# Varying a nanobody against a HisJ family histidinol phosphate phosphatase

The target was a HisJ family histidinol phosphate phosphatase from Lachnospiraceae.

Target sequence: MITVDLHTHTIASGHGSTATIGQMARAASERGLRLLGISDHGPATPGAAFSSYFQNLAFAPREHFGVRLLYGVEANILDGGGLDLDNSVLARLDYVIASMHRPPRSVIYHGRDDIEAYRDRNTKDYIEAMSNPLVRIIGHPDNSQFPYCVHRLTDAAAECKVILEVNEASLGPDGYHRVAGLDTEQNYRILIKLCKKKGIPLLISSDSHGPDRIGQADRALFLLREQDFPRDLLVNEHPELLSVPRQPLRSSQPAQTGPDTGALPLS

Starting nanobody, numbered sequentially along the chain: QVQLQESGGGLVQPGGSLRLSCAASGDVDGIKKMGWYRQSPGKQRELVATINWLGFIMHVYSVKGRFTISRENAKNAWYLQMNSLKPEDTGVYYCHALTDGGQDSWGQGTQVTVSS

Here is the predicted structure of the unmutated complex.
Amino acid sequence: MITVDLHTHTIASGHGSTATIGQMARAASERGLRLLGISDHGPATPGAAFSSYFQNLAFAPREHFGVRLLYGVEANILDGGGLDLDNSVLARLDYVIASMHRPPRSVIYHGRDDIEAYRDRNTKDYIEAMSNPLVRIIGHPDNSQFPYCVHRLTDAAAECKVILEVNEASLGPDGYHRVAGLDTEQNYRILIKLCKKKGIPLLISSDSHGPDRIGQADRALFLLREQDFPRDLLVNEHPELLSVPRQPLRSSQPAQTGPDTGALPLS
Amino acid sequence: QVQLQESGGGLVQPGGSLRLSCAASGDVDGIKKMGWYRQSPGKQRELVATINWLGFIMHVYSVKGRFTISRENAKNAWYLQMNSLKPEDTGVYYCHALTDGGQDSWGQGTQVTVSS
Repeated sequence: MITVDLHTHTIASGHGSTATIGQMARAASERGLRLLGISDHGPATPGAAFSSYFQNLAFAPREHFGVRLLYGVEANILDGGGLDLDNSVLARLDYVIASMHRPPRSVIYHGRDDIEAYRDRNTKDYIEAMSNPLVRIIGHPDNSQFPYCVHRLTDAAAECKVILEVNEASLGPDGYHRVAGLDTEQNYRILIKLCKKKGIPLLISSDSHGPDRIGQADRALFLLREQDFPRDLLVNEHPELLSVPRQPLRSSQPAQTGPDTGALPLS
Repeated sequence: QVQLQESGGGLVQPGGSLRLSCAASGDVDGIKKMGWYRQSPGKQRELVATINWLGFIMHVYSVKGRFTISRENAKNAWYLQMNSLKPEDTGVYYCHALTDGGQDSWGQGTQVTVSS
């Protein structure tokens, strides 16, 4: 059970729930959360809200039912690594999660493209998203639905001071490991080990669609404890890590295949 | 309504430091976010840093941690500490507040010039 949960979805995400912000906050209060983040999908998600919803969050309460509220977005990473909301909108939010939700259009899904080209493109798009200084968190980098090079991604995250998410829903029975046959737990073990070595902060999130799973973190907490992940790098216990200054990446570079023996499975 | 007044700009040599101050008056209880933007010659105004009503620093643009935003609630003021200044930091710096009603308030801007 986490008391800080920054990845949650309301009716504005267009699927998975009809819950209002008030219903989310009430559930968070009943579970003893001290900080709840509302992070609905960006507009590239079918059925999700347009930029005007995110601008309207200026009217939303800072506290409700004794729970402090942050208002962000789970922005979609588009082809080339851009986001689906302009920086003028993002700058008004409390935080930005950037997540990959579909393959790059330049990769023919059933056309026998080189799987290394697919991994390389996803890696480049993640890294380009990190180059936006308004991106605080990379959402569900589980390396299951969208394979990437874990060494390149973690090198970039360490350099630019981006937080990586350990997503409880991805680890759950409805996660992509069940759909794709990939071992999401093993992918996260590798990621957590590298983040520990490189000093990259991790955020555990429920990814609750509606109120029912707010604060759920048992699978994510087990993996972090198994790896003896430093508590000083856990954002849920140290939310001041959200204030660590972002840093620019060095010039964008073509993807490099590392000599890493821990290569991730293809999705 | 919130009124904002900047101070602390000026001419400084490369490697020097400046501390920008923003004082807020009027309906200050509704301020949700406080920030600094800058506009370099020939460029668009860009975000430098924000700090929210919880005191969390959400967006700090700095190379090697040279810039730090802070606030002083008792004075309804916030600050941008700028260290190790470079010529590329030259520009007009604006303080900004976002209030509960979704209203943006801007200062008039203060010139920062980094040159030998």

Every structure and binding outcome described here came from computational prediction, not from measurement.

## Variant 1: Gln98 and Phe104

Glutamine in place of Leu98 and phenylalanine in place of Asp104, both in the binder's CDR3, sharply reduced predicted binding. Leu98 had only grazed target Arg92, whereas Asp104 had formed a salt bridge with it. The variant could not be placed reliably on the target. Loss of the charge pair was a plausible cause, although the replacements were not tested separately.

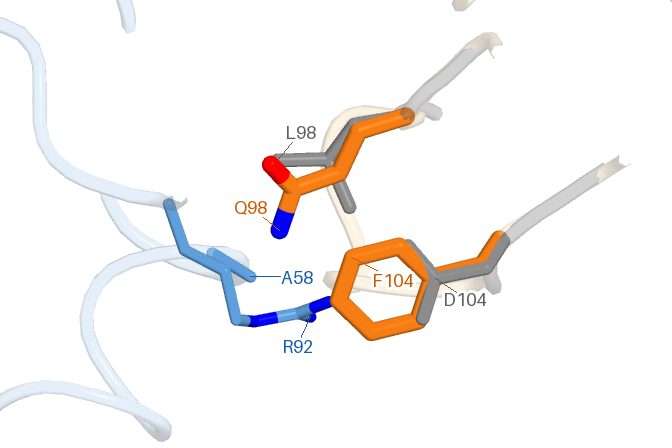
Phe104 and Gln98, overlaid on the earlier pose near target Ala58 and Arg92, with old side chains gray, new ones orange and target residues blue. Here and below, any dashes link polar atoms that lie close in one sampled model; the text counts only contacts that most of the models share.

## Variant 2: Thr31 and Glu100

With threonine in place of Ile31 in CDR1 and glutamate in place of Asp100 in CDR3, the binder far outperformed the starting design in silico. Position 31 kept its backbone hydrogen bond to target Arg62. Glu100 preserved the salt bridge to that arginine, added a hydrogen bond to its backbone, and packed against both it and target Pro61.

Nearby, binder Lys32 gained contact with target Phe59 and Ala60, and binder Leu98 with Phe59. Glutamate's extra methylene may have let the loops settle closer, but its effect was not isolated. This variant became the current lead.

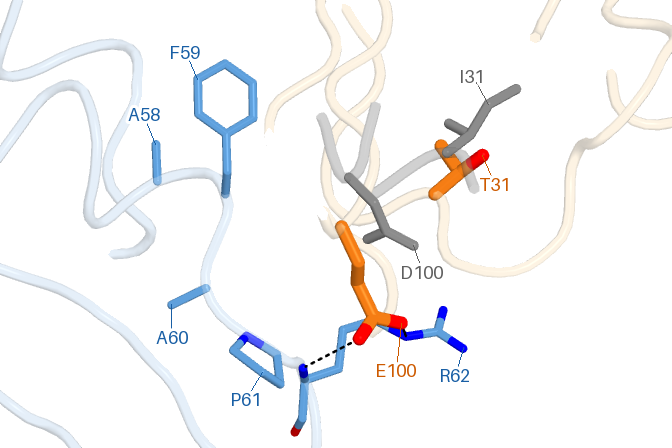
Glu100 and Thr31 beside the target stretch from Ala58 to Arg62.

## Variant 3: Ile54, His101 and Asn104

Isoleucine in place of Leu54 in CDR2, with histidine in place of Gly101 and asparagine in place of Asp104 in CDR3, was predicted to be strongly deleterious. In the current lead, Leu54 rested on target Leu70, Gly101 shared a backbone-to-backbone hydrogen bond with target Phe59, and Asp104 touched Phe59 while pairing with target Arg92. No dependable complex emerged. Asparagine lacks the charge for a salt bridge, and histidine may have crowded the loop.

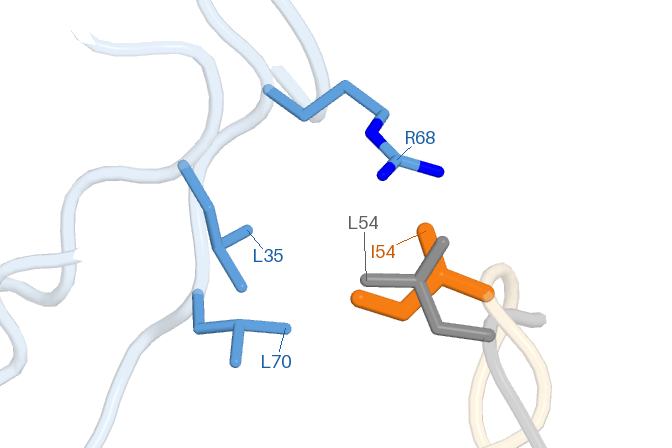
Ile54 with target Leu35, Arg68 and Leu70.

## Variant 4: Arg33 and Lys52

Arginine in place of Lys33 in CDR1 and lysine in place of Asn52 in CDR2 made the binder underperform badly in silico. Lys33 had hydrogen-bonded to the backbone of target Ala91, Arg92 and Leu93, and Asn52 to target Asp94. The variant's binding mode was uncertain. A compact lysine tip can sit among several carbonyls, which arginine's broad, flat group may not have managed, and Lys52 may have been too long despite complementing the aspartate's charge.

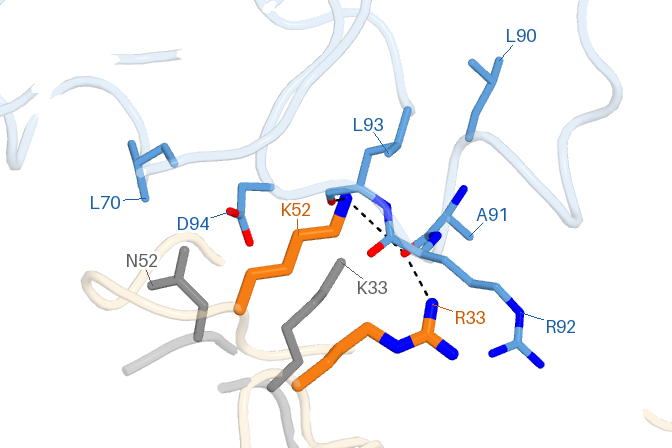
Arg33 and Lys52 near target Leu70 and the stretch from Leu90 to Asp94.

## Variant 5: Tyr32 and Ser50

Tyrosine in place of Lys32 in CDR1 and serine in place of Thr50 in CDR2 reduced predicted binding. Tyr32 still lay against target Ala58 and Arg62, but lacked the lysine's hydrogen bonds to the backbone of target Ala58 and Ala60. Ser50 gave up only a marginal contact with target Ala91.

Binder Thr31, Leu98 and Glu100 also lost contacts with target Arg62, Phe59 and Pro61, respectively. This suggested that Lys32 helped seat both CDR1 and CDR3.

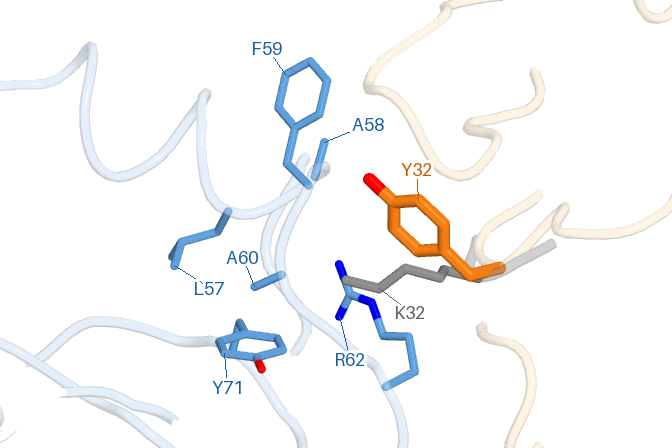
Tyr32 among target Ala58, Phe59, Ala60 and Arg62.

## Variant 6: Arg33, Glu101 and Val102

The binder next received arginine in place of Lys33, glutamate in place of Gly101 and valine in place of Gly102. Predicted binding was greatly reduced, with no trustworthy pose. Both glycines had lain by target Phe59, one bonding to its backbone and the other brushing it. Side chains may have distorted this part of CDR3, while arginine again risked the lysine's bonds to the target backbone.

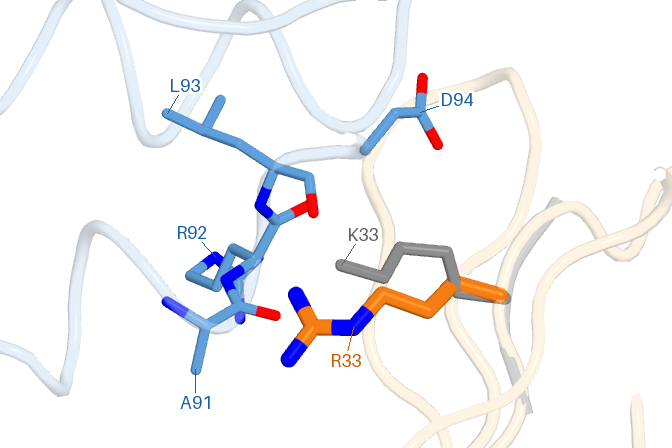
Arg33, overlaid on the earlier pose, beside target Ala91, Arg92, Leu93 and Asp94.

## Variant 7: Ile31, Val34 and Ile54

A binder with isoleucine in place of Thr31, valine in place of Met34 and isoleucine in place of Leu54 outperformed the current lead in silico. Ile54 kept the contact with target Leu70 and also reached target Leu35, so its branching may have suited this hydrophobic patch. Position 31 bonded through its backbone as before, and position 34 made no lasting target contact in either form. Binder Asp29 gained a backbone hydrogen bond to target Arg62, while binder Lys33 stopped packing against target Arg92.

All three replacements were carried forward. The tolerance of Ile54 here pointed to the CDR3 changes as the likelier problem in variant 3.

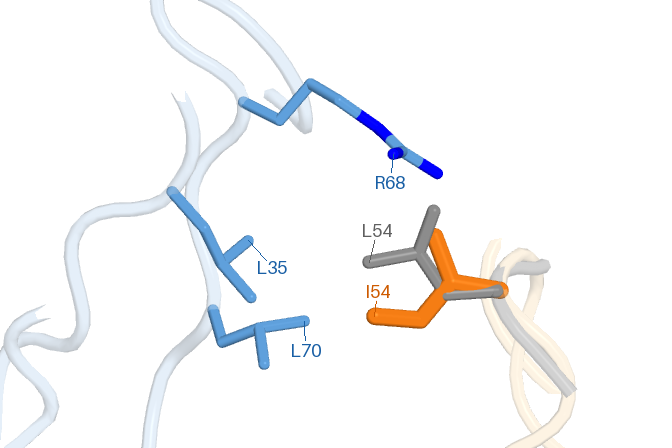
Ile54 alongside target Leu35, Arg68 and Leu70.

## Variant 8: Val52, Gln54 and Ile98

Valine in place of Asn52, glutamine in place of Ile54 and isoleucine in place of Leu98 were together predicted to be highly deleterious, leaving the binder's placement unresolved. Valine could not reproduce the asparagine's hydrogen bond to target Asp94, and glutamine put a polar amide where target Leu35 and Leu70 had met a hydrocarbon. Ile98 may also have fitted less well against target Phe59 and Arg92.

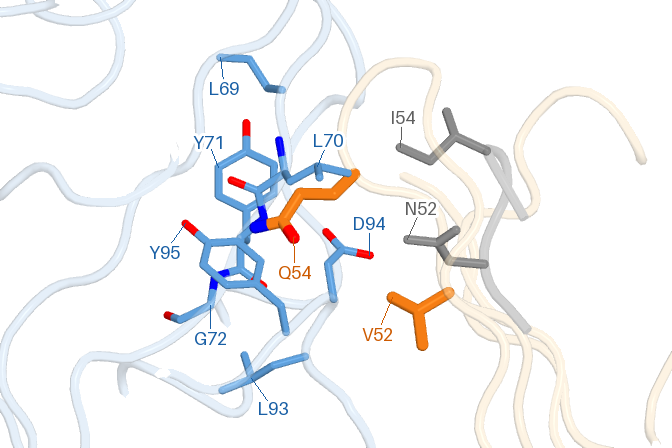
Gln54 and Val52, overlaid on the earlier pose, near target Leu70, Asp94 and Tyr95.

## Variant 9: Leu31, Phe57 and Trp98

With leucine in place of Ile31, phenylalanine in place of Ile57 and tryptophan in place of Leu98, the binder underperformed by a wide margin in silico. Ile31 had bonded through its backbone, and Ile57 had only skimmed target Leu242 and Ser243, but Leu98 had nestled against target Phe59 and Arg92. An indole may have been too bulky there, though no reliable structure was available to show it.

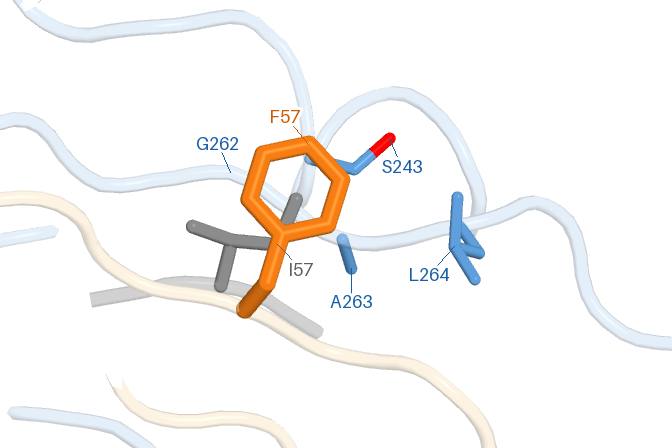
Phe57 with target Ser243, Gly262, Ala263 and Leu264.

## Variant 10: Leu56 and Ile99

Leucine in place of Phe56 in CDR2 and isoleucine in place of Thr99 in CDR3 improved predicted binding. Leu56 retained the hydrophobic contacts with target Leu70 and Leu242 but no longer reached target Pro239. Ile99, like threonine, hardly met target Phe59, and binder Glu100 lost its packing against target Arg62 while keeping the salt bridge. These contacts did not explain the gain. Both replacements entered the current lead.

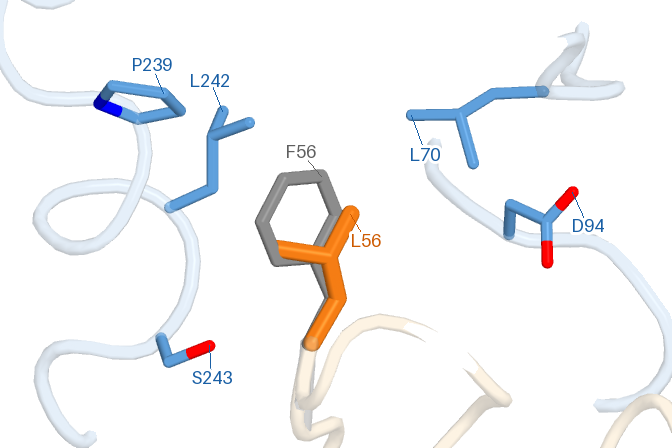
Leu56 near target Leu70, Pro239 and Leu242.

## Variant 11: Val33, Tyr53 and His98

When the binder carried valine in place of Lys33, tyrosine in place of Trp53 and histidine in place of Leu98, predicted binding fell steeply and no convincing complex formed in the model. Valine's side chain could not bond to the backbone of target Ala91 and Leu93. Tyrosine offered less ring surface to target Arg62 and Arg68, and histidine added polarity beside target Phe59. Any of these could have contributed.

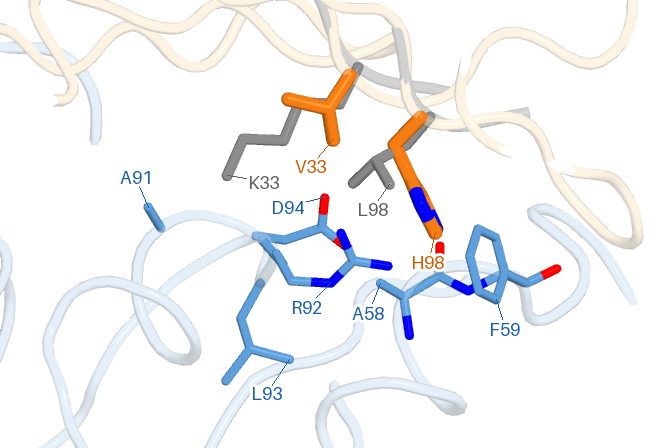
His98 and Val33, overlaid on the earlier pose, near target Phe59, Ala91, Arg92 and Leu93.

## Variant 12: Glu57, Ser99 and Asn102

The combination of glutamate in place of Ile57, serine in place of Ile99 and asparagine in place of Gly102 was predicted to be severely deleterious. Binder Ile57 had leaned on target Ser243 and made a backbone hydrogen bond to it, while the two CDR3 residues lightly touched target Phe59. The variant had no well-defined pose, and such modest contacts did not readily account for so large a loss.

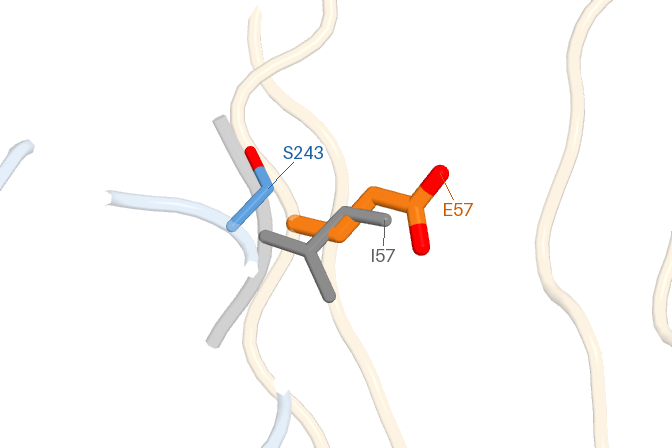
Glu57 beside target Ser243.

## Variant 13: Asp100, Tyr103 and Trp104

CDR3 received aspartate in place of Glu100, tyrosine in place of Gln103 and tryptophan in place of Asp104. This variant greatly underperformed in silico, and its orientation was uncertain. Asp100 shortened the side chain that had reached target Pro61 and Arg62, and Tyr103 added bulk near target Phe59. Trp104 removed the charge that had paired with target Arg92, a possible cause shared with variants 1 and 3.

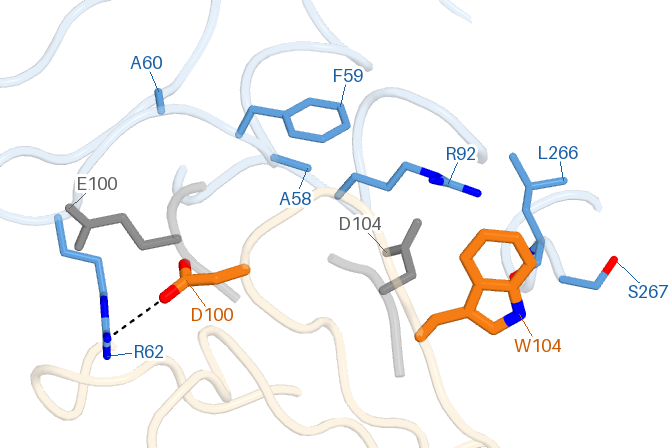
Asp100 and Trp104 with target Phe59, Arg62 and Arg92.

## Variant 14: Phe32 and Arg101

Phenylalanine in place of Lys32 in CDR1 and arginine in place of Gly101 in CDR3 left predicted binding much reduced. Like tyrosine earlier, Phe32 contacted target Ala58 and Arg62 without the lysine's hydrogen bonds. Arg101 lay against target Phe59, but its backbone bond shifted to target Ala58.

Binder Asp29 and Ile31 lost their bonds to target Arg62, and binder Leu98 lost its packing with Phe59. A new hydrogen bond from framework Tyr61 to the backbone of target Ser131 apparently did not compensate.

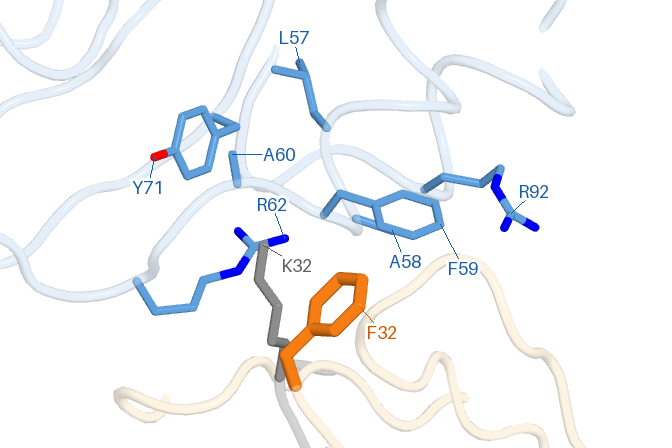
Phe32 among target Ala58, Phe59, Ala60 and Arg62.

## The resulting design

Variant 10 was the best overall and far outperformed the starting nanobody in silico. It differed by Val34, Ile54, Leu56, Ile99 and Glu100, position 31 having returned to isoleucine.

Final sequence: QVQLQESGGGLVQPGGSLRLSCAASGDVDGIKKVGWYRQSPGKQRELVATINWIGLIMHVYSVKGRFTISRENAKNAWYLQMNSLKPEDTGVYYCHALIEGGQDSWGQGTQVTVSS

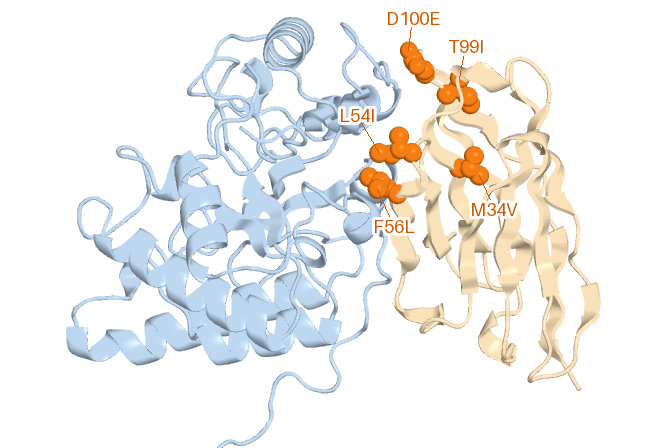
The whole final complex, with the target pale blue, the binder pale orange and side chains that differ from the start as orange spheres.

## What the predictions favored

The predictions favored an acidic partner for each of two target arginines: binder Glu100 for Arg62 and binder Asp104 for Arg92. They also favored lysines at binder positions 32 and 33, donating hydrogen bonds to the target backbone, and Asn52 facing target Asp94.

For packing, the preferred binder had medium-sized aliphatic side chains at 54 and 56 against target Leu35, Leu70 and Leu242. It kept Trp53 against target Arg62 and Arg68, Ile57 at target Ser243, and Leu98, Gly101 and Gly102 beside target Phe59. Binder Leu47, Met58, His59 and Tyr61 extended the interface but were never varied.

The predictions disfavored variants that removed the charge at binder position 104, put an aromatic ring at 32, or replaced Lys33, Asn52, Ile57, Leu98 or either CDR3 glycine. Because every variant combined replacements, these preferences remained inferences from recurring patterns.